A lone glutamate gives this site its character: it sits on a helix of the target, among leucines, serines and a tyrosine, and offers a negative charge in a largely uncharged groove. The target is a DUF2059 domain-containing protein from Lysobacter capsici, and the sequence shown may be one domain of it. The binder is a minibinder of 92 residues, mostly helical.

Target sequence: MKRPIAGLLFCFGLLAGCHRQSSATAEDLVEISELVALSKLGLPLTVFPRADDRASKEYRDFLGCIDSHDGAELRKTFAAAFRQHMSEREIDDAVMFYRSEAGRRLTQSELAHSRFMVGLSTQEPSSLSENDEREIKVFESTAAGRKARIDGTYADPEMVRKISDQAMKMVEQCARKIKQR

Starting design: MKKKKRYYRRLLEIIYIFVHNIYRKIEKGEENDNLLETMLLIFEEIIEFYADDDPDEEKEKNKEIIRYRRDDGSPRELAEALLAYIKKLIKA

The predicted pose of the binder on its target:
């Protein structure tokens, strides 16, 4: 007995296998991409731009204060920027990339190289594999990858101002604490 | 170039945002004896890390150009040139 419906049920099974997961949020993208952690590593350069300062106690204390800061308002401001400039699908695609092994290794490598630059590490990190490099290039060529870049998402001058204002509040608070001792 | 530029790209974009705050203060005429020098020093450090695989001669030339401060430029014009150059590095 032939049942042509069995072929249709198999096709529907494949379509059902494309069941949509819960949408990721802009906040998820900020968190998984470690954008606040990267920002905290860049902030000390606005106060201690000289490499010679990296051995000082003041520099170390400032880094510790910045590192311990909540960063909640900066996180919210970055998320608002993503939400304004990316579709929900683009946010989902970007989160999926940063959750992948290539995305995770990229983010870890960016953090490690940033720590080396600011004097928190004495050894330069190794390069990513060629397979990771290829996956990253594919992502960077997508709408999600282009828009997840700060240059693409944060071209809005008002958003740049809001992000920098939140970041400079951290800087001022920590500079005041170091001065008070 | 696949070496260090990839690993510093997002950090450089973040630094651009923070340096843009310094630029806006200079643009509005807010005086801070360190603002422009801070931008110049940040950019000198970026060249060391972001353009590491460039020839040493090219890196030193870029540093000299940045620290020279354009003879005909105001602090605002020099700051604009620095921001434009950071933007160029991000796009490369």
């Amino acid at each position: 007995m032939k049942r042509p419906i069995a072929g249709l049920l198999f096709c529907f099974g494949l379509l059902a296998g494309c069941h949509r997961q819960s949408s990721a949020t802009a906040e998820d993208l900020v968190e998984i991409s470690e954008l606040v952690a990267l920002s905290k590593l860049g902030l000390p350069l606005t106060v201690f731009p000289r490499a010679d300062d990296r051995a000082s106690k003041e520099y170390r204390d400032f880094l510790g204060c910045i590192d311990s800061h909540d960063g909640a308002e900066l996180r919210k401001t970055f998320a608002a920027a993503f939400r304004q400039h990316m579709s929900e699908r683009e946010i989902d695609d970007a989160v999926m990339f940063y959750r992948s092994e290539a995305g995770r290794r990229l983010t870890q490598s960016e953090l490690a190289h940033s720590r080396f630059m600011v004097g928190l590490s004495t050894q330069e990190p190794s390069s990513l594999s060629e397979n990771d490099e290829r996956e990253i290039k594919v992502f960077e060529s997508t709408a999600a990858g282009r828009k997840a870049r700060i240059d693409g998402t944060y071209a809005d001058p008002e958003m740049v101002r809001k992000i920098s204002d939140q970041a400079m509040k951290m800087v001022e608070q920590c500079a005041r604490k170091i001065k008070q001792r | 170039m696949k070496k260090k530029k990839r690993y510093y790209r997002r950090l450089l974009e973040i630094i651009y945002i923070f340096v843009h705050n310094i630029y806006r203060k200079i643009e509005k005429g807010e005086e801070n004896d360190n603002l422009l020098e801070t931008m110049l020093l940040i950019f000198e450090e970026i060249i060391e890390f972001y353009a590491d695989d460039d020839p040493d001669e090219e890196k030193e030339k870029n540093k000299e150009i940045i620290r020279y401060r354009r003879d005909d430029g105001s602090p605002r014009e020099l700051a604009e040139a620095l921001l434009a150059y950071i933007k160029k590095l991000i796009k490369a």

The glutamate is E110. In the starting design the binder's R10, on its first helix, forms a salt bridge with it and hydrogen-bonds to S33, while packing on L38 and Y98. Around this point the same helix lays Y7 and Y8 near the target's H113, L11 on S114, and I14, I17 and F18 along a greasier stretch from L35 to A167. The binder's second helix adds lighter contacts around L45, P49 and M117. Nothing here has been measured in a laboratory: the structures are predicted, and each effect is called from the score that a structure prediction model gives the interface.

The first trial combines R6->W, R10->F, E13->N and I90->H: a much worse binder, by prediction, and the parent stays as it was. In the parent, R6 pairs with the target's E133 and E140, R10 with E110, and E13 with R149, while I90 packs on D151. The variant's predicted complex is too uncertain for its new contacts to be read. A plausible reason is that three charged side chains are lost at once where the target offers partners of opposite charge, but the four swaps cannot be separated.

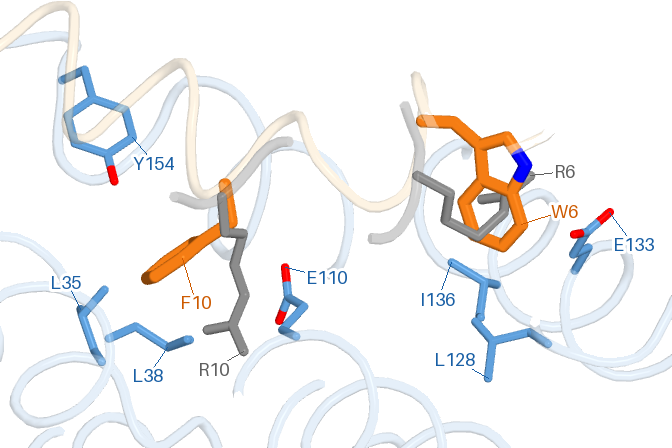
Swaps R6->W and R10->F near the target's L38, E110, E133 and I136, with the old side chains in gray, the new ones in orange and the target's residues in blue. Throughout, dashed lines are the polar contacts of just the one model drawn; some don't hold up in repeat predictions, and the text doesn't count them.

The second trial brings F49->L and K87->E. For this variant, the predicted strength of binding shrinks, and the parent is kept. F49, on the binder's second helix, packs on the target's F116 and M117; L49 keeps only M117. Residue 87 has no steady contact before or after. The smaller, non-aromatic side chain probably fills less of the space beside F116. R10 also changes its contacts, losing S33 and its packing on E110 while gaining L35 and a hydrogen bond to Y98, so the loss may not be local.

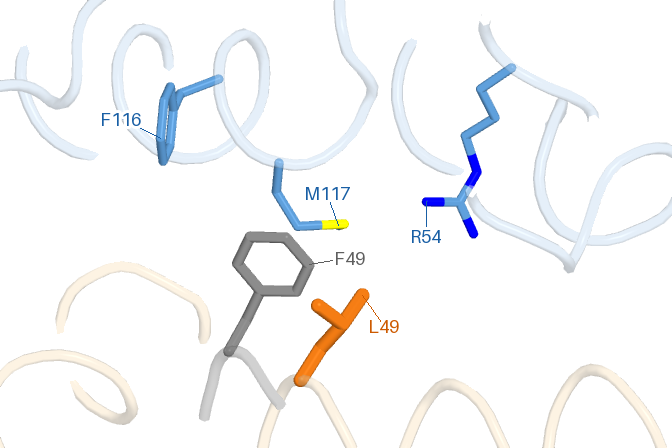
Swap F49->L beside the target's R54, F116 and M117.

It is through R9->K and R10->M that the binder is modified in the third trial, and its predicted affinity for the target falls. The parent is unchanged. R9 had a salt bridge with the target's E140 and packed on R149; K9 packs on I150 instead. M10 finds L35 and L38, and its backbone hydrogen-bonds to E110, but its side chain has no charge to set against that glutamate. The lost charge pairing is a likely cause, though the two swaps came together.

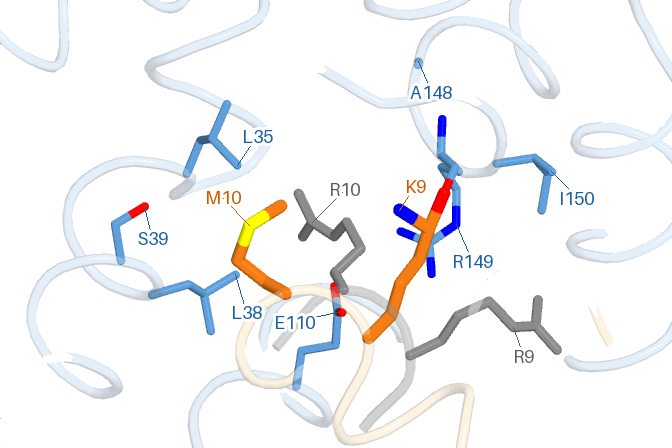
Swaps R9->K and R10->M near the target's L38, E110, R149 and I150.

Summary for R10->H, I46->W and K87->D, the fourth trial: a neutral change, as far as the prediction can tell, and the parent remains in place. H10 still packs on L38 and E110 but loses the salt bridge and the bonds to S33. W46, on the second helix, gains packing on M117, where I46 had no steady contact, and residue 87 again touches nothing steadily. The gain at 46 may offset the loss at 10, but the trial does not isolate either.

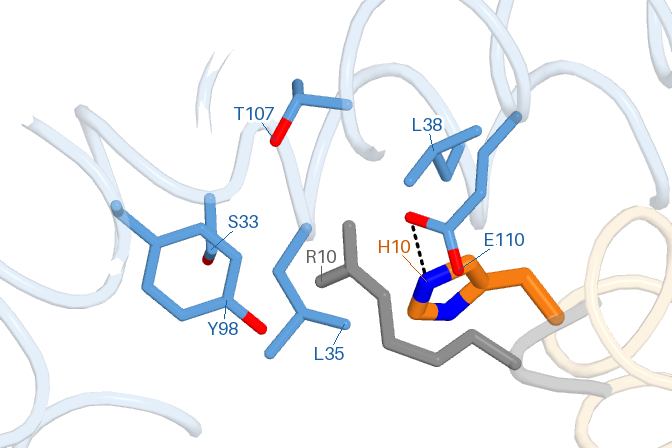
Swap R10->H near the target's S33, L38, Y98 and E110.

The fifth trial holds R9->E, L11->Y, E13->Y and L41->F: a far worse binder, in the model's estimate, so the parent carries on. In the parent, R9 pairs with E140, L11 packs on S114, E13 pairs with R149, and L41 packs on P49 and R50. No trustworthy arrangement of the variant emerges, so its contacts say little. An acid at position 9 would face E140 with like charge, which may contribute; the share of each swap is unknown.

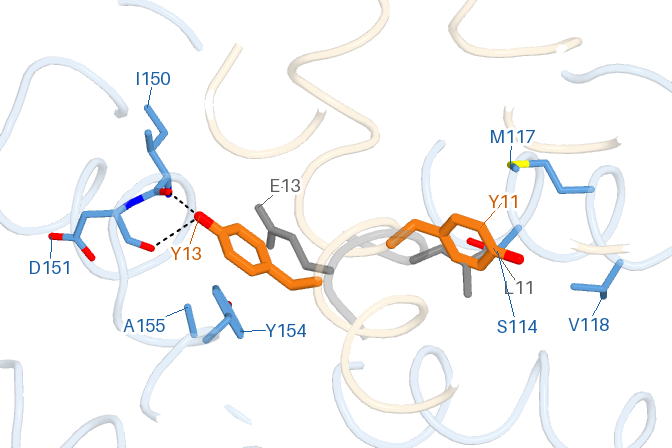
Swaps L11->Y and E13->Y near the target's S114, M117, I150 and Y154.

For the variant with R6->A, R10->S and I14->T, the sixth trial, the expected strength of binding shrinks. The parent holds. A6 loses both salt bridges and keeps only a backbone hydrogen bond to R149. S10 still hydrogen-bonds to E110 and packs on L38, but without charge. T14 packs on G42 alone, where I14 had covered L35, L38, S39 and I150. All three side chains are smaller, and the lost surface and charge together probably explain the drop.

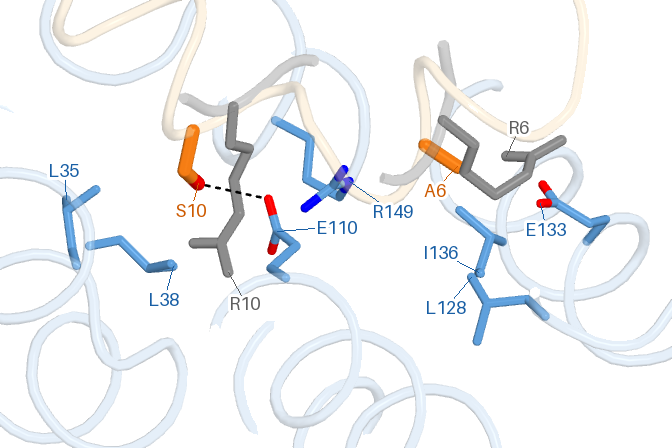
Swaps R6->A and R10->S near the target's L38, E110, E133 and R149.

It is through R9->Y, E45->A and F49->V that the binder is modified in the seventh trial, and its modelled affinity for the target falls. None of the three is kept. Y9 still packs on R149 but cannot pair with E140; A45 gives up a salt bridge with R54; V49 loses the packing on F116 and M117. R10, itself untouched, exchanges its salt bridge with E110 for a hydrogen bond to Y98. Less charge pairing and less packing both fit the result, without showing which matters more.

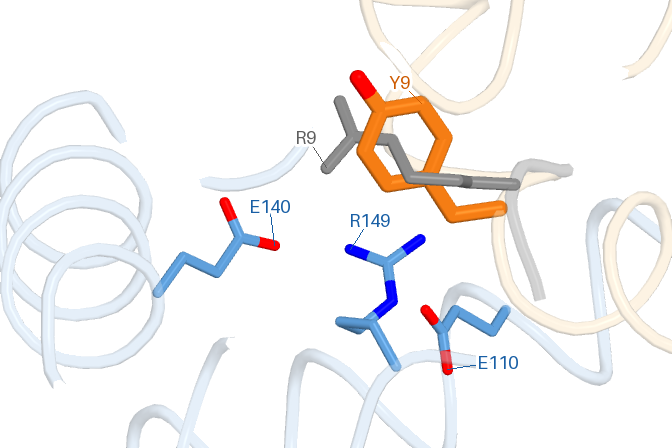
Swap R9->Y near the target's E110, E140 and R149.

Summary for Y7->L, E13->R and I46->F, the eighth trial: a predicted setback, and the parent stands. Y7 had packed on S109, H113, S127 and L128 and hydrogen-bonded to the backbone of L128. L7 keeps only H113 and L128. R13 hydrogen-bonds to the backbone of R149 and I150 and packs on Y154, and F46 gains M117. With contacts gained at two positions, the losses at residue 7 are one possible reason, not a proven one.

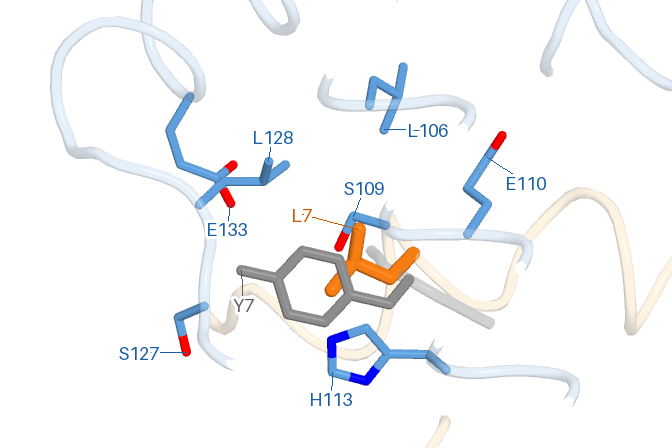
Swap Y7->L near the target's L106, H113, S127 and L128.

The ninth trial pairs Y7->I with E13->H: a better binder, by prediction, and both swaps pass into the parent. The whole pose shifts. I7 packs on the target's L128 and I136, and its backbone hydrogen-bonds to R149. H13 gives up the salt bridge with R149 but still hydrogen-bonds to the backbone of I150, and now reaches Y154. Elsewhere Y8 gains a hydrogen bond to S109, while R6 loses its salt bridge with E133. An apolar side chain suits L128 and I136, which may help, but the shift and the second swap prevent a firm assignment.

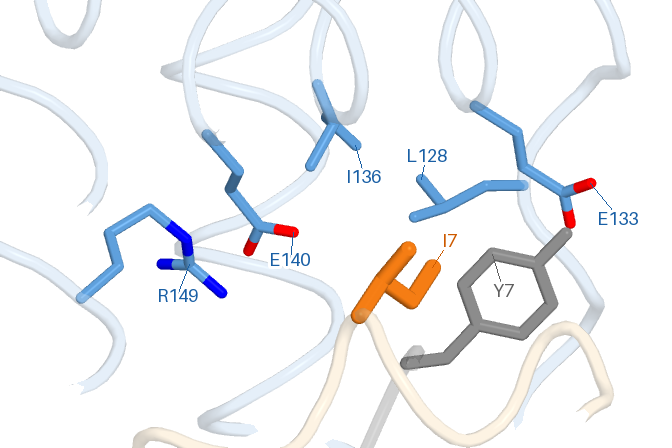
Swap Y7->I near the target's L128, I136 and R149, with the old binder laid onto the new pose.

The tenth trial sets L11->F, F18->Y and M39->I into this parent. For the variant, the predicted strength of binding grows, and all three are carried forward. L11 had only grazed L38, E110, S114 and M117; F11 packs firmly on L38, L41, G42, S114 and M117. Y18 keeps its packing on G42, L43 and T46, adds A167, and hydrogen-bonds to the backbone of S39. Residue 39 has no steady contact either way. The larger ring at 11 and the added hydroxyl at 18 both plausibly contribute.

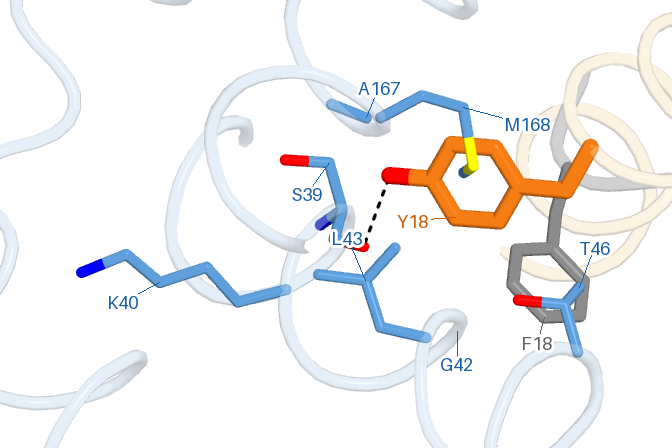
Swap F18->Y near the target's S39, L43, T46 and A167.

It is through R9->L and N21->T that the binder is modified in the eleventh trial, and its expected affinity for the target falls; the parent is not replaced. L9 still packs on R149 and I150 but has no salt bridge with E140. T21 even gains, with a hydrogen bond to S164 and packing on M168. That points towards the lost charge at position 9 as the likelier cause, although neither swap is seen alone.

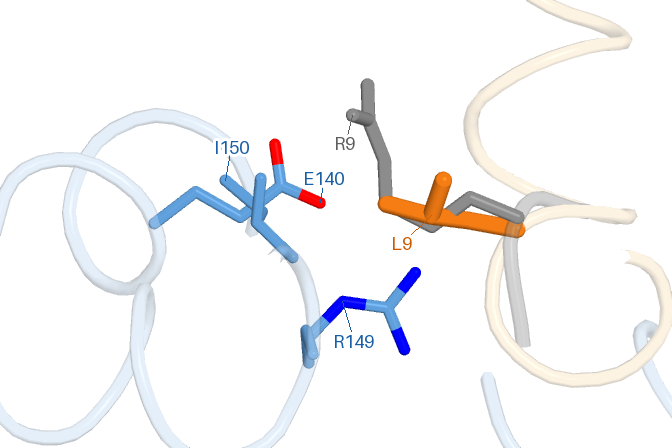
Swap R9->L near the target's E140, R149 and I150.

Summary for K2->H, K4->R, I42->A and I46->V, the twelfth trial: an improvement, in the prediction, and all four enter the parent. H2 merely brushes E133, and R4 touches nothing steadily. On the second helix, A42 packs on P49 as well as L45, and V46 settles against M117, which I46 had only grazed. The pose shifts again, and Y8 regains its hydrogen bond to S109 and packs on L106. Smaller side chains may let the second helix sit closer, but that is a guess the contacts only partly support.

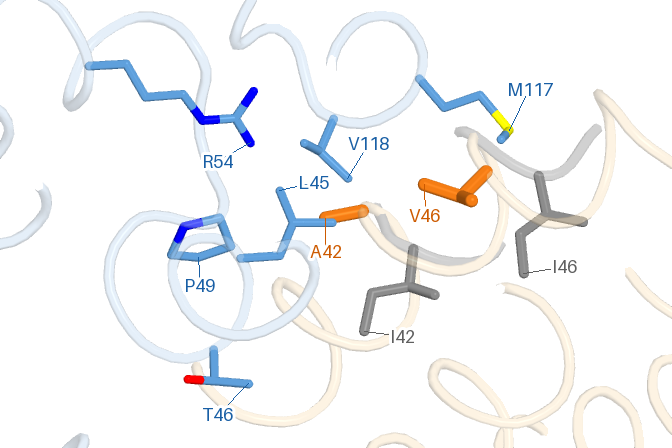
Swaps I42->A and I46->V near the target's L45, P49 and M117.

The thirteenth trial has Y8->L, R10->N and A84->K: a far worse binder, by the model's reckoning, and the parent is retained. Y8 had packed on L106, S109, E110, H113 and L128, with hydrogen bonds to S109 and H113; L8 has no steady contact. N10 packs on L38 and hydrogen-bonds to S114, but no longer pairs with E110. Residue 84 touches nothing steadily in either design. The pose moves, and I7 loses its packing on L128, E133 and I136. Losing the tyrosine's polar group and the arginine's charge is a reasonable explanation.

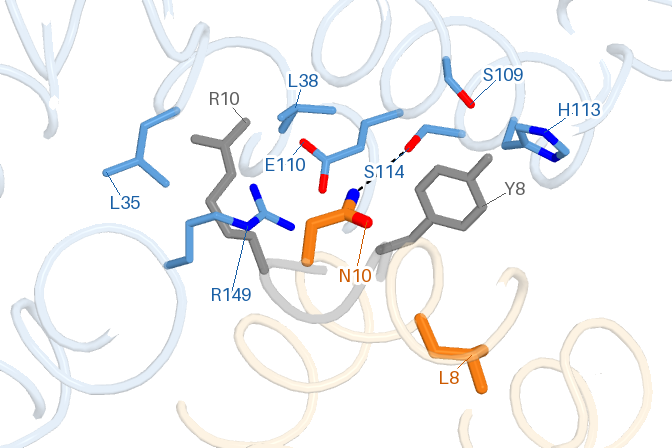
Swaps Y8->L and R10->N near the target's L38, S109, E110 and H113.

For the variant with I7->Y, F11->H, Y16->I and I39->S, the fourteenth trial, the computed strength of binding shrinks greatly. The parent is unaltered. Y7 recovers a hydrogen bond to the backbone of L128 but loses I136. H11 bonds to S114 and to the backbone of E110, yet gives up L41, G42, M117 and V118. I16 loses a faint touch on V160, and S39 only skims T46, where I39 had packed on T46 and P49. Polar side chains in apolar surroundings probably cost the most, though the four remain entangled.

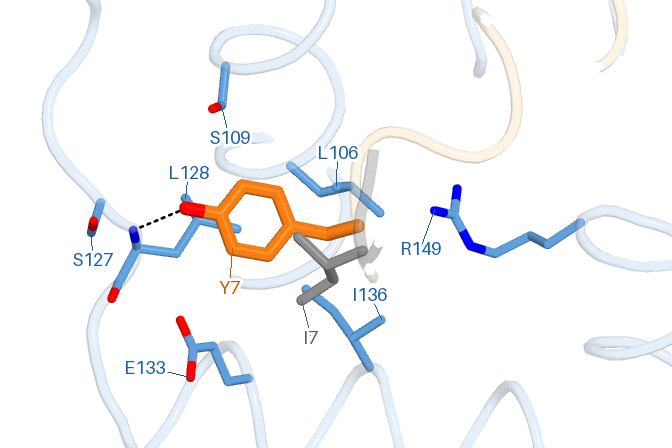
Swap I7->Y near the target's L106, L128, E133 and I136.

It is through Y8->L and R10->N, without a change at 84, that the binder is modified in the fifteenth trial, and its predicted affinity for the target falls steeply. The parent stays. The same contacts vanish: L8 holds nothing steadily, N10 keeps L38 and a bond to S114, and I7 again comes away from L128, E133 and I136. The pair is therefore enough for a large predicted loss without A84->K, but how it divides between the two is not shown.

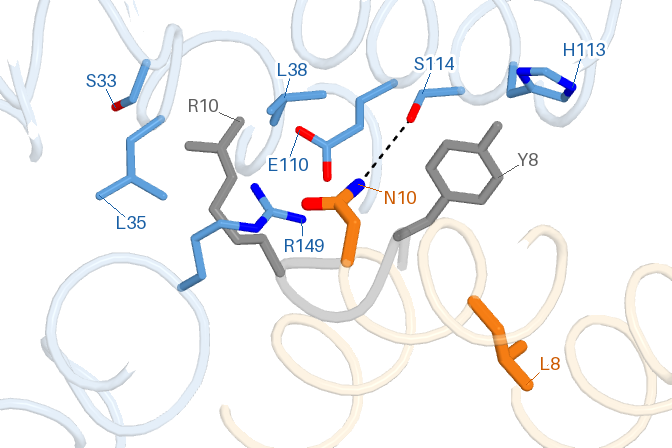
Swaps Y8->L and R10->N near the target's S33, L38, E110 and H113.

Summary for T38->D and P55->D, the sixteenth trial: a setback, by prediction, that leaves the parent in place. T38, on the second helix, packs on P49 and R50; D38 keeps P49 but not R50, and no salt bridge with that arginine appears. Residue 55 has no steady contact before or after. Y18 also loses its packing on S39. A charged group beside P49 may be less welcome than threonine, but the contacts explain the result only in part.

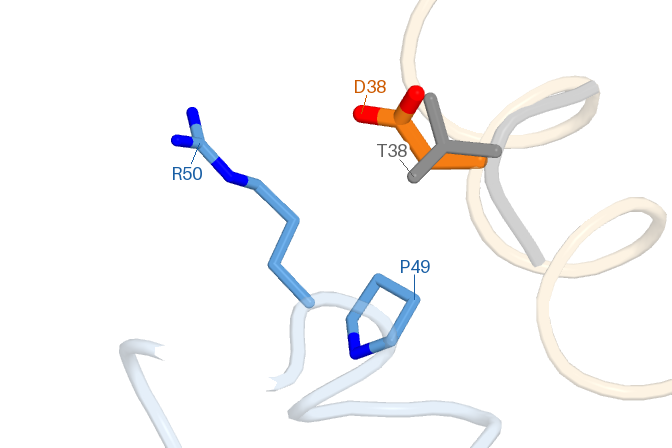
Swap T38->D near the target's P49 and R50.

The seventeenth trial joins F11->Y, Y18->K and K91->P: a far worse binder, as modelled, and the parent is kept. F11 had packed on L38, L41, G42, S114, M117 and V118, and Y18 on S39, G42, L43, A167 and M168, with a hydrogen bond to the backbone of S39. K91 had no steady contact. The variant yields no dependable arrangement to compare. A lysine at 18 would bring charge to a mostly uncharged patch, a possible reason, but the three swaps are not separated.

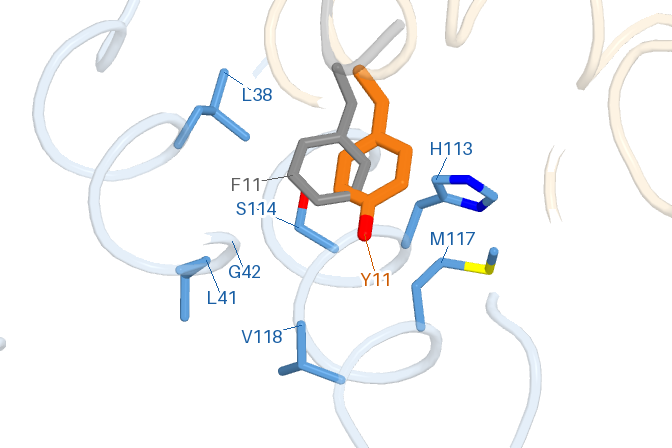
Swap F11->Y near the target's L38, L41, S114 and M117.

The parent left after this trial is the best design overall, predicted to bind far better than the start. It carries K2->H, K4->R, Y7->I, L11->F, E13->H, F18->Y, M39->I, I42->A and I46->V.

Final design: MHKRKRIYRRFLHIIYIYVHNIYRKIEKGEENDNLLETILLAFEEVIEFYADDDPDEEKEKNKEIIRYRRDDGSPRELAEALLAYIKKLIKA

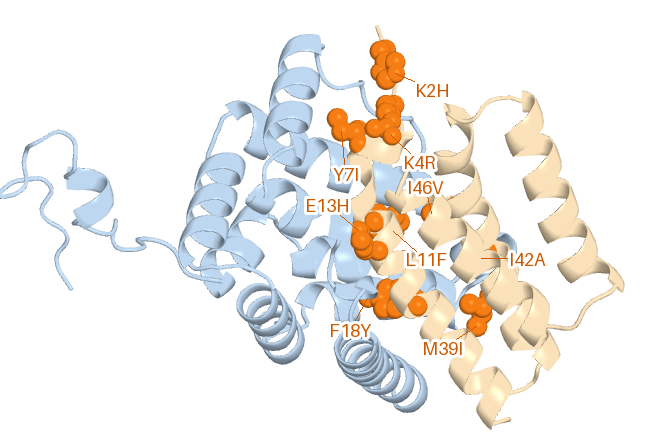
The whole final complex, with the target in pale blue, the binder in pale orange and the side chains that differ from the start as orange spheres.

What this target wants, as far as the predictions go, is a first helix that is polar at its centre and greasy beyond it. Position 10 favors arginine, which answers E110 and S33: no replacement improves on it, though histidine, in company, costs nothing overall. Position 8 favors a tyrosine that can both pack and hydrogen-bond near S109 and H113; losing it together with R10 is costly. Position 9 also seems best left as arginine, since lysine, leucine, tyrosine and glutamate all appear in weaker variants, always beside other swaps.

Position 11 favors phenylalanine, against L38, L41 and M117; tyrosine and histidine there occur only in much weaker combinations. Position 18 favors tyrosine, which packs beside L43 and A167 and bonds to the backbone of S39, and lysine is best avoided. Position 7 does best as isoleucine, and 13 as histidine, but these two arrived together, and R13 makes similar contacts in a weaker variant, so the contacts alone do not settle the choice. On the second helix the predictions favor modest, mostly apolar side chains: isoleucine at 39, alanine at 42, valine at 46, and a full phenylalanine at 49, with aspartate at 38 a poor prospect. Above all, they advise against giving up charge opposite E110 or placing polar groups where the target is greasy.